# A minibinder against gamma-glutamylcyclotransferase, swap by swap

A tyrosine near the end of a helix is the most distinctive residue of this site. Its aromatic ring sits among glutamates, a glycine and small alanines, with a lone arginine on a neighboring helix. The target is gamma-glutamylcyclotransferase from Herbidospora, and the stretch modelled here may be only one domain of it.

Target sequence: MRRARRHGGPGGLRQDTAHWHTGRVIFLFSYGTLQLERVQLAQFGRRLEGRPDALPNHRLTTIKITGGTFPIVQRSPGEEVLGVIYQLSAEELAAADAYEGVEYARRLVTLKSGITAWVYLSNEAQPA

The binder is a 63-residue minibinder with three helices.

Starting binder sequence: MSLEDEFIAAARRRRAAHRRFRRRMRARGEDPNTPEALRRFLREPRASYKRFFELRNEFRASR

Backbone model:
């Protein structure tokens, strides 16, 4: 009589197909223009609710590319970058990928809060 | 029209194009949530995609 709805109801039980779309929590950490309401509306069709957080062992810096100088984050022991995390759907994460293009790659990082989130990083310099 | 307004308009058009592309993939039974799907979208030959990235870069630089 132990229907583990609990784990499953709590979402812990992995059924191979039943939880593909509902069991994932995707967080994105943003230090840039995706924090702007107008950008969020244009990219996602909605305002996102954000929570402050920090990316440890990184610093904001800039690179020059065609069209200007942009902020990027680089590894820097002992420093941190303030930003905001947002919960996204898989479609919204794909939209963020399309917004960032191929010049940025995203990586999973552990934030100061302990939350694992995606962040868009340049490998060394952001390619043009 | 301001730089921000031009960028937002371009972003909206690009989002619509991306959503149509994703619907086409799903209609073919393909998964649009993969790195390959993104690469295919970004390779479509559209002049508006080049203009979108130019505007995005200018907008980010103006911040």
């Amino acid at each position: 009589m132990r229907r583990a709805r609990r784990h499953g109801g709590p979402g812990g039980l992995r059924q191979d197909t039943a939880h593909w779309h509902t069991g994932r929590v995707i967080f994105l950490f943003s230090y840039g223009t995706l924090q702007l309401e107008r950008v969020q509306l244009a990219q996602f069709g909605r305002r996102l609710e954000g929570r402050p957080d920090a990316l440890p062992n990184h610093r904001l810096t800039t690179i020059k590319i065609t069209g200007g100088t942009f902020p990027i984050v680089q590894r820097s022991p002992g420093e941190e970058v303030l930003g905001v995390i947002y919960q996204l759907s898989a479609e919204e994460l794909a939209a963020a990928d399309a917004y960032e293009g191929v010049e940025y790659a995203r990586r999973l990082v552990t934030l100061k809060s302990g939350i694992t989130a995606w962040v868009y990083l340049s490998n060394e310099a952001q390619p043009a | 029209m301001s730089l921000e307004d031009e960028f937002i308009a371009a972003a909206r058009r690009r989002r619509a194009a991306h959503r149509r592309f994703r619907r086409r993939m799903r209609a073919r039974g393909e998964d649009p949530n993969t790195p390959e799907a993104l690469r295919r979208f970004l390779r479509e030959p559209r002049a508006s995609y080049k203009r979108f990235f130019e505007l995005r870069n200018e907008f980010r630089a103006s911040r």

The tyrosine is the target's Tyr99. In the starting model, binder Phe7, Phe52 and Arg56 all touch it. On helix 1, binder Glu4 and Asp5 pair with the target's Arg38, while Arg19 pairs with the target's Glu91. Helix 2 lays Leu38, Phe41 and Leu42 along the target's Asp97, Ala98 and Gly101. Helix 3 adds Phe59 over the target's Thr33, Leu36 and Val39, and Arg60 beside Thr33 and Glu100.

Structures and outcomes alike are computed estimates, and only experiments could confirm them. Each trial is compared with the reference, meaning the best design so far.

## Trial 1: R63Q

The swap is R63Q, at the binder's last residue. Predicted binding is unchanged, and the reference stays as it is. Arg63 sits in a loop at the rim, where it only grazes the target's Thr33 and Leu36. Gln63 settles against Thr33. The arginine has no acidic partner in the model, so removing its charge probably costs little.

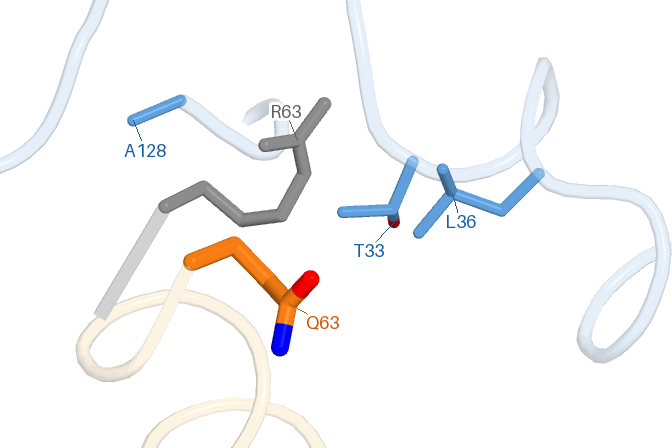
Close-up of R63Q with the old side chain in gray, the new one in orange and the target's Thr33, Leu36 and Ala128 in blue. Only one of the repeated predictions is pictured each time, with dashes for its possible hydrogen bonds; a bond that most other predictions lack is treated as absent in the text.

## Trial 2: F59S

The swap is F59S, on helix 3. It ranks much worse than the reference, which is kept. Phe59 covers the target's Thr33, Leu36 and Val39 with a broad aromatic face. With Ser59 the model no longer gives a pose that can be trusted, so no replacement contacts can be read. The likely reason is size and polarity: serine is too small and too polar to fill the space of a phenylalanine beside leucine and valine.

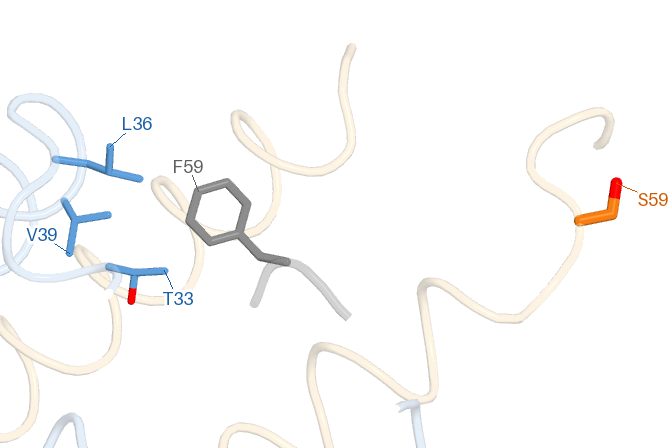
Close-up of F59S, with the variant laid onto the earlier design's pose, beside the target's Thr33, Leu36 and Val39.

## Trial 3: F53Y

The swap is F53Y, on helix 3. By the score it is level with the reference, which does not change. Phe53 lies against the target's Gly101. Tyr53 keeps that contact and adds a side-chain hydrogen bond to the backbone of the target's Ala98, while binder Asn33 comes to rest on the target's Ala90. Keeping the aromatic ring may be enough to hold the ranking, though the contacts don't show why the extra hydrogen bond brings no gain.

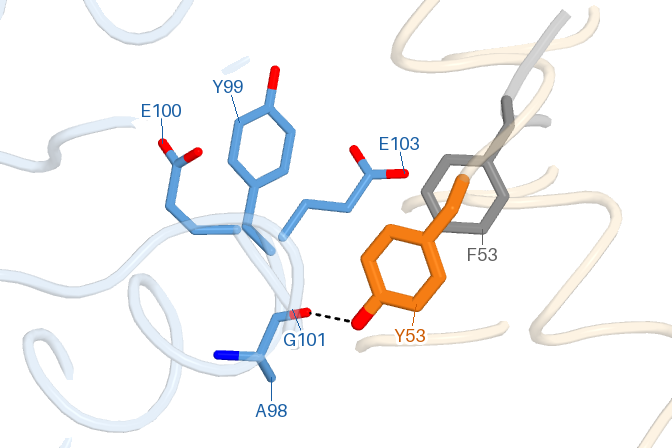
Close-up of F53Y with the target's Ala98, Tyr99, Glu100, Gly101 and Glu103.

## Trial 4: R56I

The swap is R56I, on helix 3. Predicted affinity is much lower, and the reference carries on without it. Arg56 lies along the target's Tyr99, and its side chain hydrogen-bonds to the backbone of Tyr99 and Glu100. With Ile56 the predicted complex loses its reliable pose. An isoleucine side chain can't form hydrogen bonds, which plausibly explains much of the loss.

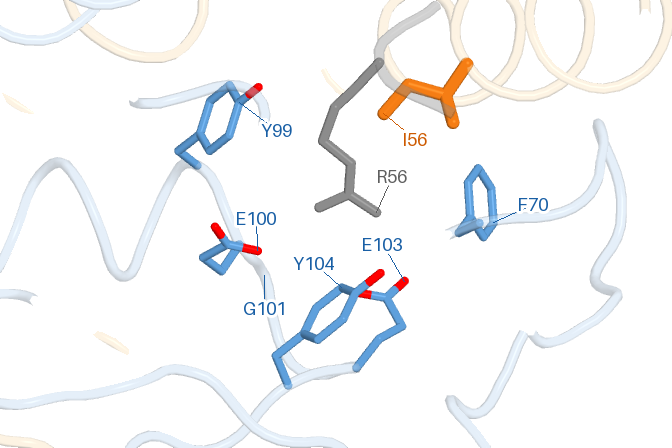
Close-up of R56I, with the variant laid onto the earlier design's pose, beside the target's Phe70, Tyr99, Glu100, Gly101, Glu103 and Tyr104.

## Trial 5: R12W

The swap is R12W, on helix 1. It neither outperforms nor underperforms the reference in silico, so the reference stands. Arg12 rests on the target's Ala42, and Trp12 covers both Leu41 and Ala42. Elsewhere, binder Asn33 gains contact with the target's Ala90, but binder Ile8 gives up its own contact with Ala42. The larger nonpolar surface of tryptophan may simply be offset by what Ile8 loses.

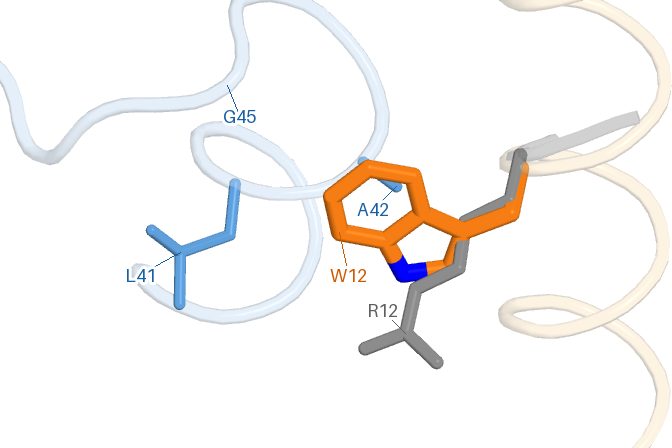
Close-up of R12W with the target's Leu41, Ala42 and Gly45.

## Trial 6: N33L

The swap is N33L, in the loop between helices 1 and 2. This variant is superior by the score and becomes the new reference, so Leu33 is carried forward. Asn33 had only a light touch on the target's Ala90, Glu91 and Ala94, whereas Leu33 sits firmly against Ala90 and Glu91. Binder Arg22 and Arg26 now both form salt bridges with Glu91, although Arg15 loses its hydrogen bond to the backbone of the target's Gln43. A nonpolar side chain probably suits the alanine surface better than asparagine does.

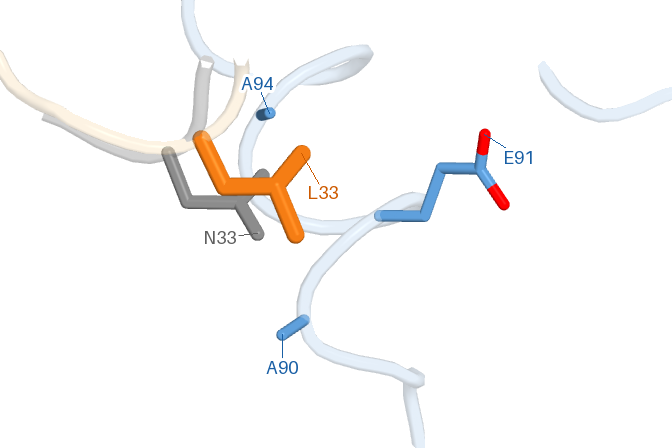
Close-up of N33L with the target's Ala90, Glu91 and Ala94.

## Trial 7: N57L

The swap is N57L, on helix 3. Predicted binding is reduced, and the reference remains the Leu33 design. In that design Asn57 hydrogen-bonds to the target's Glu103. Leu57 turns to the target's Phe70 instead, which is a reasonable nonpolar match but leaves the glutamate without that partner. Binder Arg22 also loses its salt bridge with the target's Glu91, while Arg15 exchanges contact with Phe44 for a hydrogen bond to the backbone of Gln43. Losing a polar group beside an acidic residue may account for part of the drop.

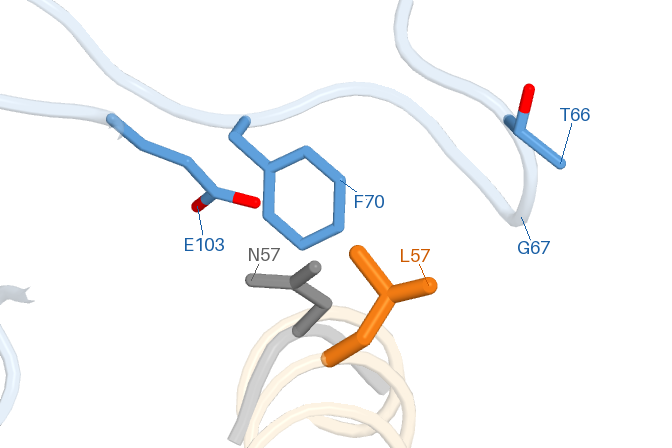
Close-up of N57L with the target's Thr66, Gly67, Phe70 and Glu103.

## Trial 8: F53R

The swap is F53R, a second change tried at this helix 3 position. It ranks on a par with the reference, which stays in place. Phe53 contacts the target's Gly101. Arg53 leaves it for Glu103, lying against that residue and forming a salt bridge with it. Attraction between opposite charges appears to make up for the lost aromatic contact.

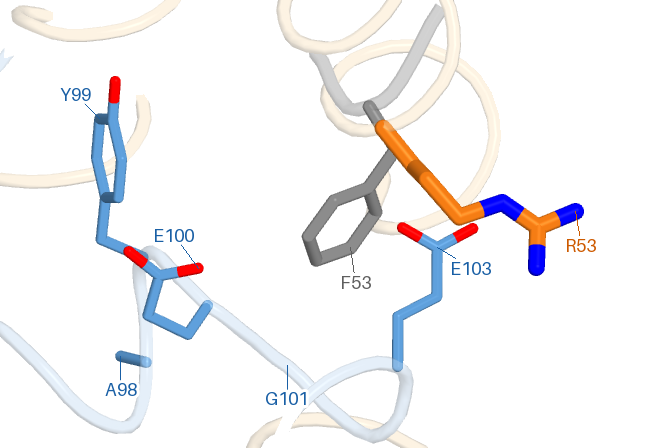
Close-up of F53R with the target's Ala98, Tyr99, Glu100, Gly101 and Glu103.

## Trial 9: R15H

The swap is R15H, on helix 1. The variant is inferior by the score, so Arg15 stays in the reference. Arg15 lies against the target's Gln43 and Phe44, with a side-chain hydrogen bond to the backbone of Phe44. His15 keeps to Gln43 and hydrogen-bonds to its backbone. Binder Ala11 gains a hydrogen bond to Gln43 through its own backbone, but Asn57 loses the one to the target's Glu103. With gains and losses this mixed, the contacts don't clearly explain the result.

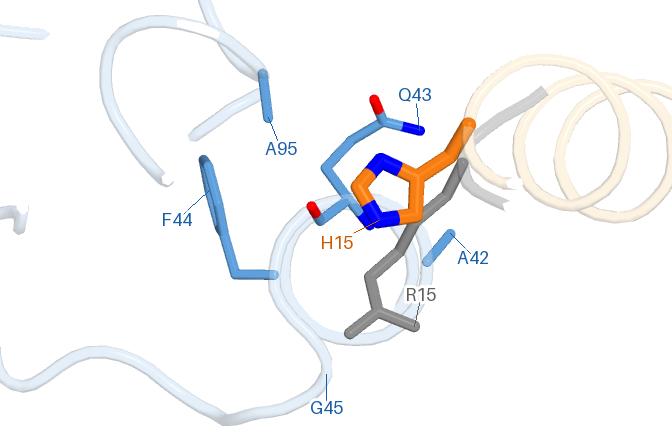
Close-up of R15H with the target's Ala42, Gln43, Phe44, Gly45 and Ala95.

## Trial 10: R15K

The swap is R15K, at the same helix 1 position. It underperforms the reference in silico and is not carried forward. Lys15 still rests on the target's Gln43, but it loses Phe44 and has no hydrogen bond to the backbone there. Farther away, binder Arg60 gains a hydrogen bond to the target's Thr33, and Arg22 loses its salt bridge with Glu91. Since lysine keeps the positive charge, charge alone does not seem to be what this position needs.

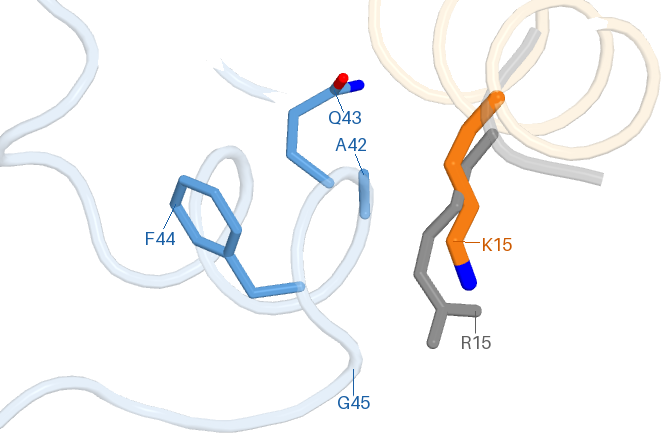
Close-up of R15K with the target's Ala42, Gln43, Phe44 and Gly45.

## Trial 11: R22M

The swap is R22M, on helix 1. Predicted affinity holds level, and the reference keeps Arg22. The arginine lies against the target's Glu91 and forms a salt bridge with it. Met22 gives up the salt bridge but touches both Glu91 and Ala94. Nearby contacts shuffle too: binder Arg14 reaches Ala98, His18 moves from Ala98 to Ala95, Arg15 regains the Gln43 backbone, Ile8 leaves Val39 and Leu33 leaves Glu91. New nonpolar contact with alanine may balance the lost charge pairing.

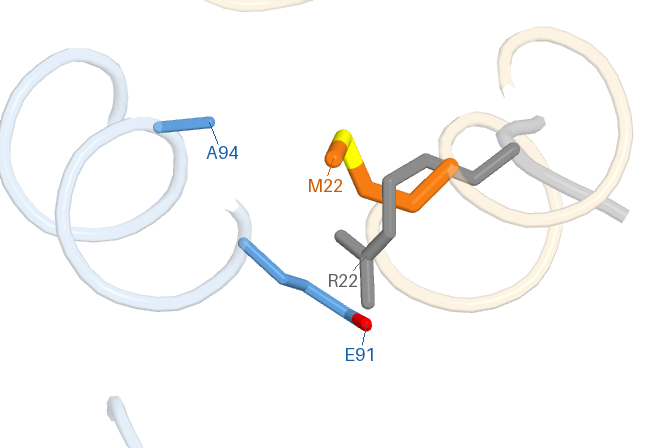
Close-up of R22M with the target's Glu91 and Ala94.

## Trial 12: R15S

The swap is R15S, on helix 1. This one ranks better, and the reference now carries both Leu33 and Ser15. Arg15 contacts the target's Gln43 and Phe44 and hydrogen-bonds to the Phe44 backbone. Ser15 gives up Phe44, stays on Gln43 and hydrogen-bonds to the backbone of Ala42. Around it, binder Phe7 gains the target's Val39 and Arg60 gains a hydrogen bond to Thr33. Against that, Ile8 loses Ala42, Asn57 loses its hydrogen bond to Glu103, and Arg12 comes close to the like-charged Arg38. A small polar side chain may fit here while still meeting the backbone, though the mixed changes leave that uncertain.

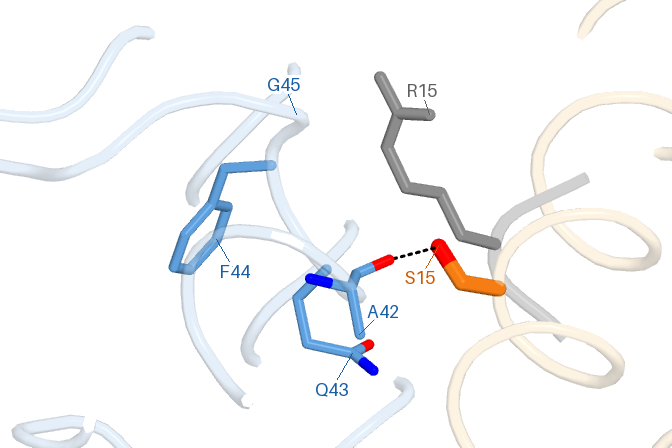
Close-up of R15S with the target's Ala42, Gln43, Phe44 and Gly45.

## Trial 13: R22M

The swap is R22M again, now in the presence of Ser15. Predicted binding is reduced this time, and Arg22 is retained. Met22 still touches the target's Glu91 but loses the salt bridge, and no contact with Ala94 appears. Binder Ser15 also lets go of Gln43. The missing charge pairing seems to go uncompensated in this setting.

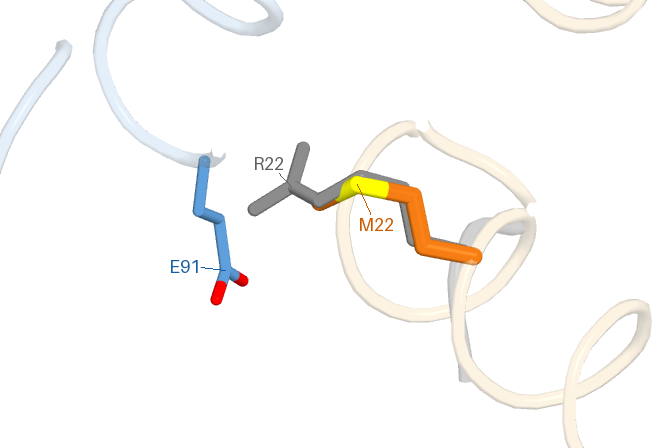
Close-up of R22M with the target's Glu91.

## Trial 14: R56F

The swap is R56F, on helix 3. It ranks far below the reference, which is unchanged. Arg56 here lies along the target's Tyr99, hydrogen-bonds to the backbone of Tyr99 and Glu100, and forms a salt bridge with Glu103. Phe56 leaves the model without a dependable pose. Phenylalanine could in principle stack with a tyrosine, but it has neither the charge nor the hydrogen-bonding groups of arginine, and that is the probable cause.

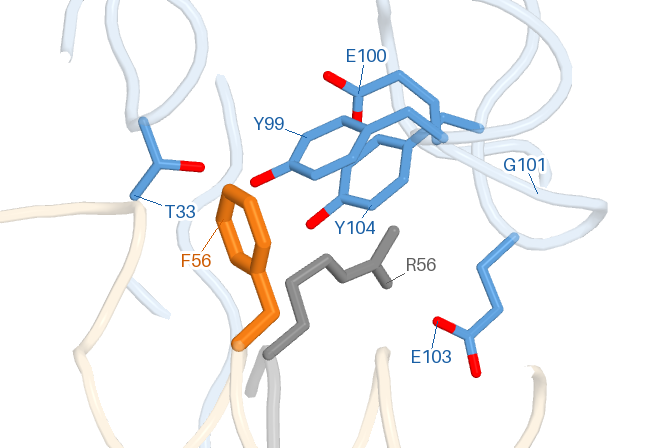
Close-up of R56F, with the variant laid onto the earlier design's pose, beside the target's Thr33, Tyr99, Glu100, Gly101, Glu103 and Tyr104.

## Trial 15: E4Q

The swap is E4Q, near the start of helix 1. Predicted affinity is lower, and Glu4 stays in the reference. Glu4 lies against the target's Arg38 and forms a salt bridge with it, while Gln4 makes only slight contact. Binder Arg60 also loses its contacts with Thr33. Glutamine is close to glutamate in size but neutral, so the lost charge is the likeliest reason.

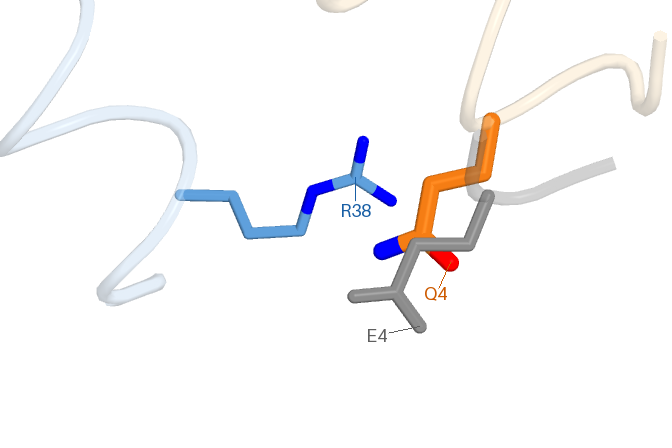
Close-up of E4Q with the target's Arg38.

## Trial 16: F7R

The swap is F7R, on helix 1. The variant is heavily inferior by the score, and Phe7 is kept. Phe7 bridges the target's Val39 and Tyr99. Arg7 finds no lasting contact, and the whole binder shifts. Binder Leu55 moves onto Val39 and Arg56 onto Glu100, but Arg12 leaves Ala42 and Phe53 leaves Gly101. A charged side chain is probably a poor replacement for an aromatic one beside valine.

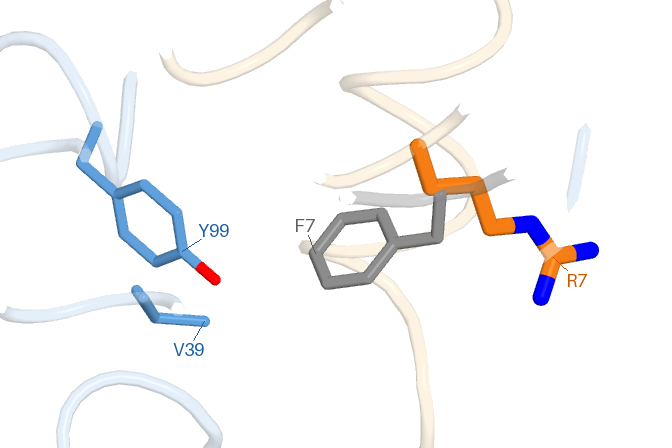
Close-up of F7R with the target's Val39 and Tyr99.

## The final design

The best design overall is the start plus N33L/R15S. Its predicted affinity is much higher than that of the starting design, and its modelled interface is confident.

Final binder sequence: MSLEDEFIAAARRRSAAHRRFRRRMRARGEDPLTPEALRRFLREPRASYKRFFELRNEFRASR

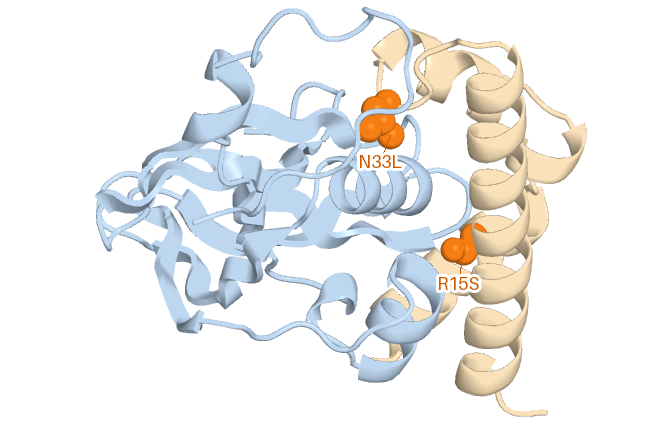
The whole final complex, with the target in pale blue, the binder in pale orange and the side chains that differ from the start as orange spheres.

## What this target wants from a binder

The predictions favor an aromatic anchor at binder positions 7 and 59. Phe7 serves the target's Val39 and Tyr99, and Phe59 serves Thr33 and Leu36. Arginine at 7 and serine at 59 are both costly, so charge at the first and a small polar residue at the second are best avoided.

Position 56 calls for arginine beside Tyr99, Glu100 and Glu103; neither an aliphatic nor an aromatic replacement holds the pose. Position 4 favors a negative charge facing the target's Arg38. At 57, asparagine is predicted to do better than leucine.

Leucine suits position 33, against Ala90 and Glu91. At 15, serine ranks above arginine, which in turn ranks above histidine and lysine, so neither size nor charge alone explains the order. Arginine is the safer choice at 22: methionine matches it beside Arg15 but falls behind beside Ser15.

Positions 12, 53 and 63 tolerate the swaps tried, which leaves them open for other needs. Binder Leu38, Phe41, Leu42, Phe52 and Arg60 also line the modelled interface, but none was varied, so their importance is inferred from contacts alone.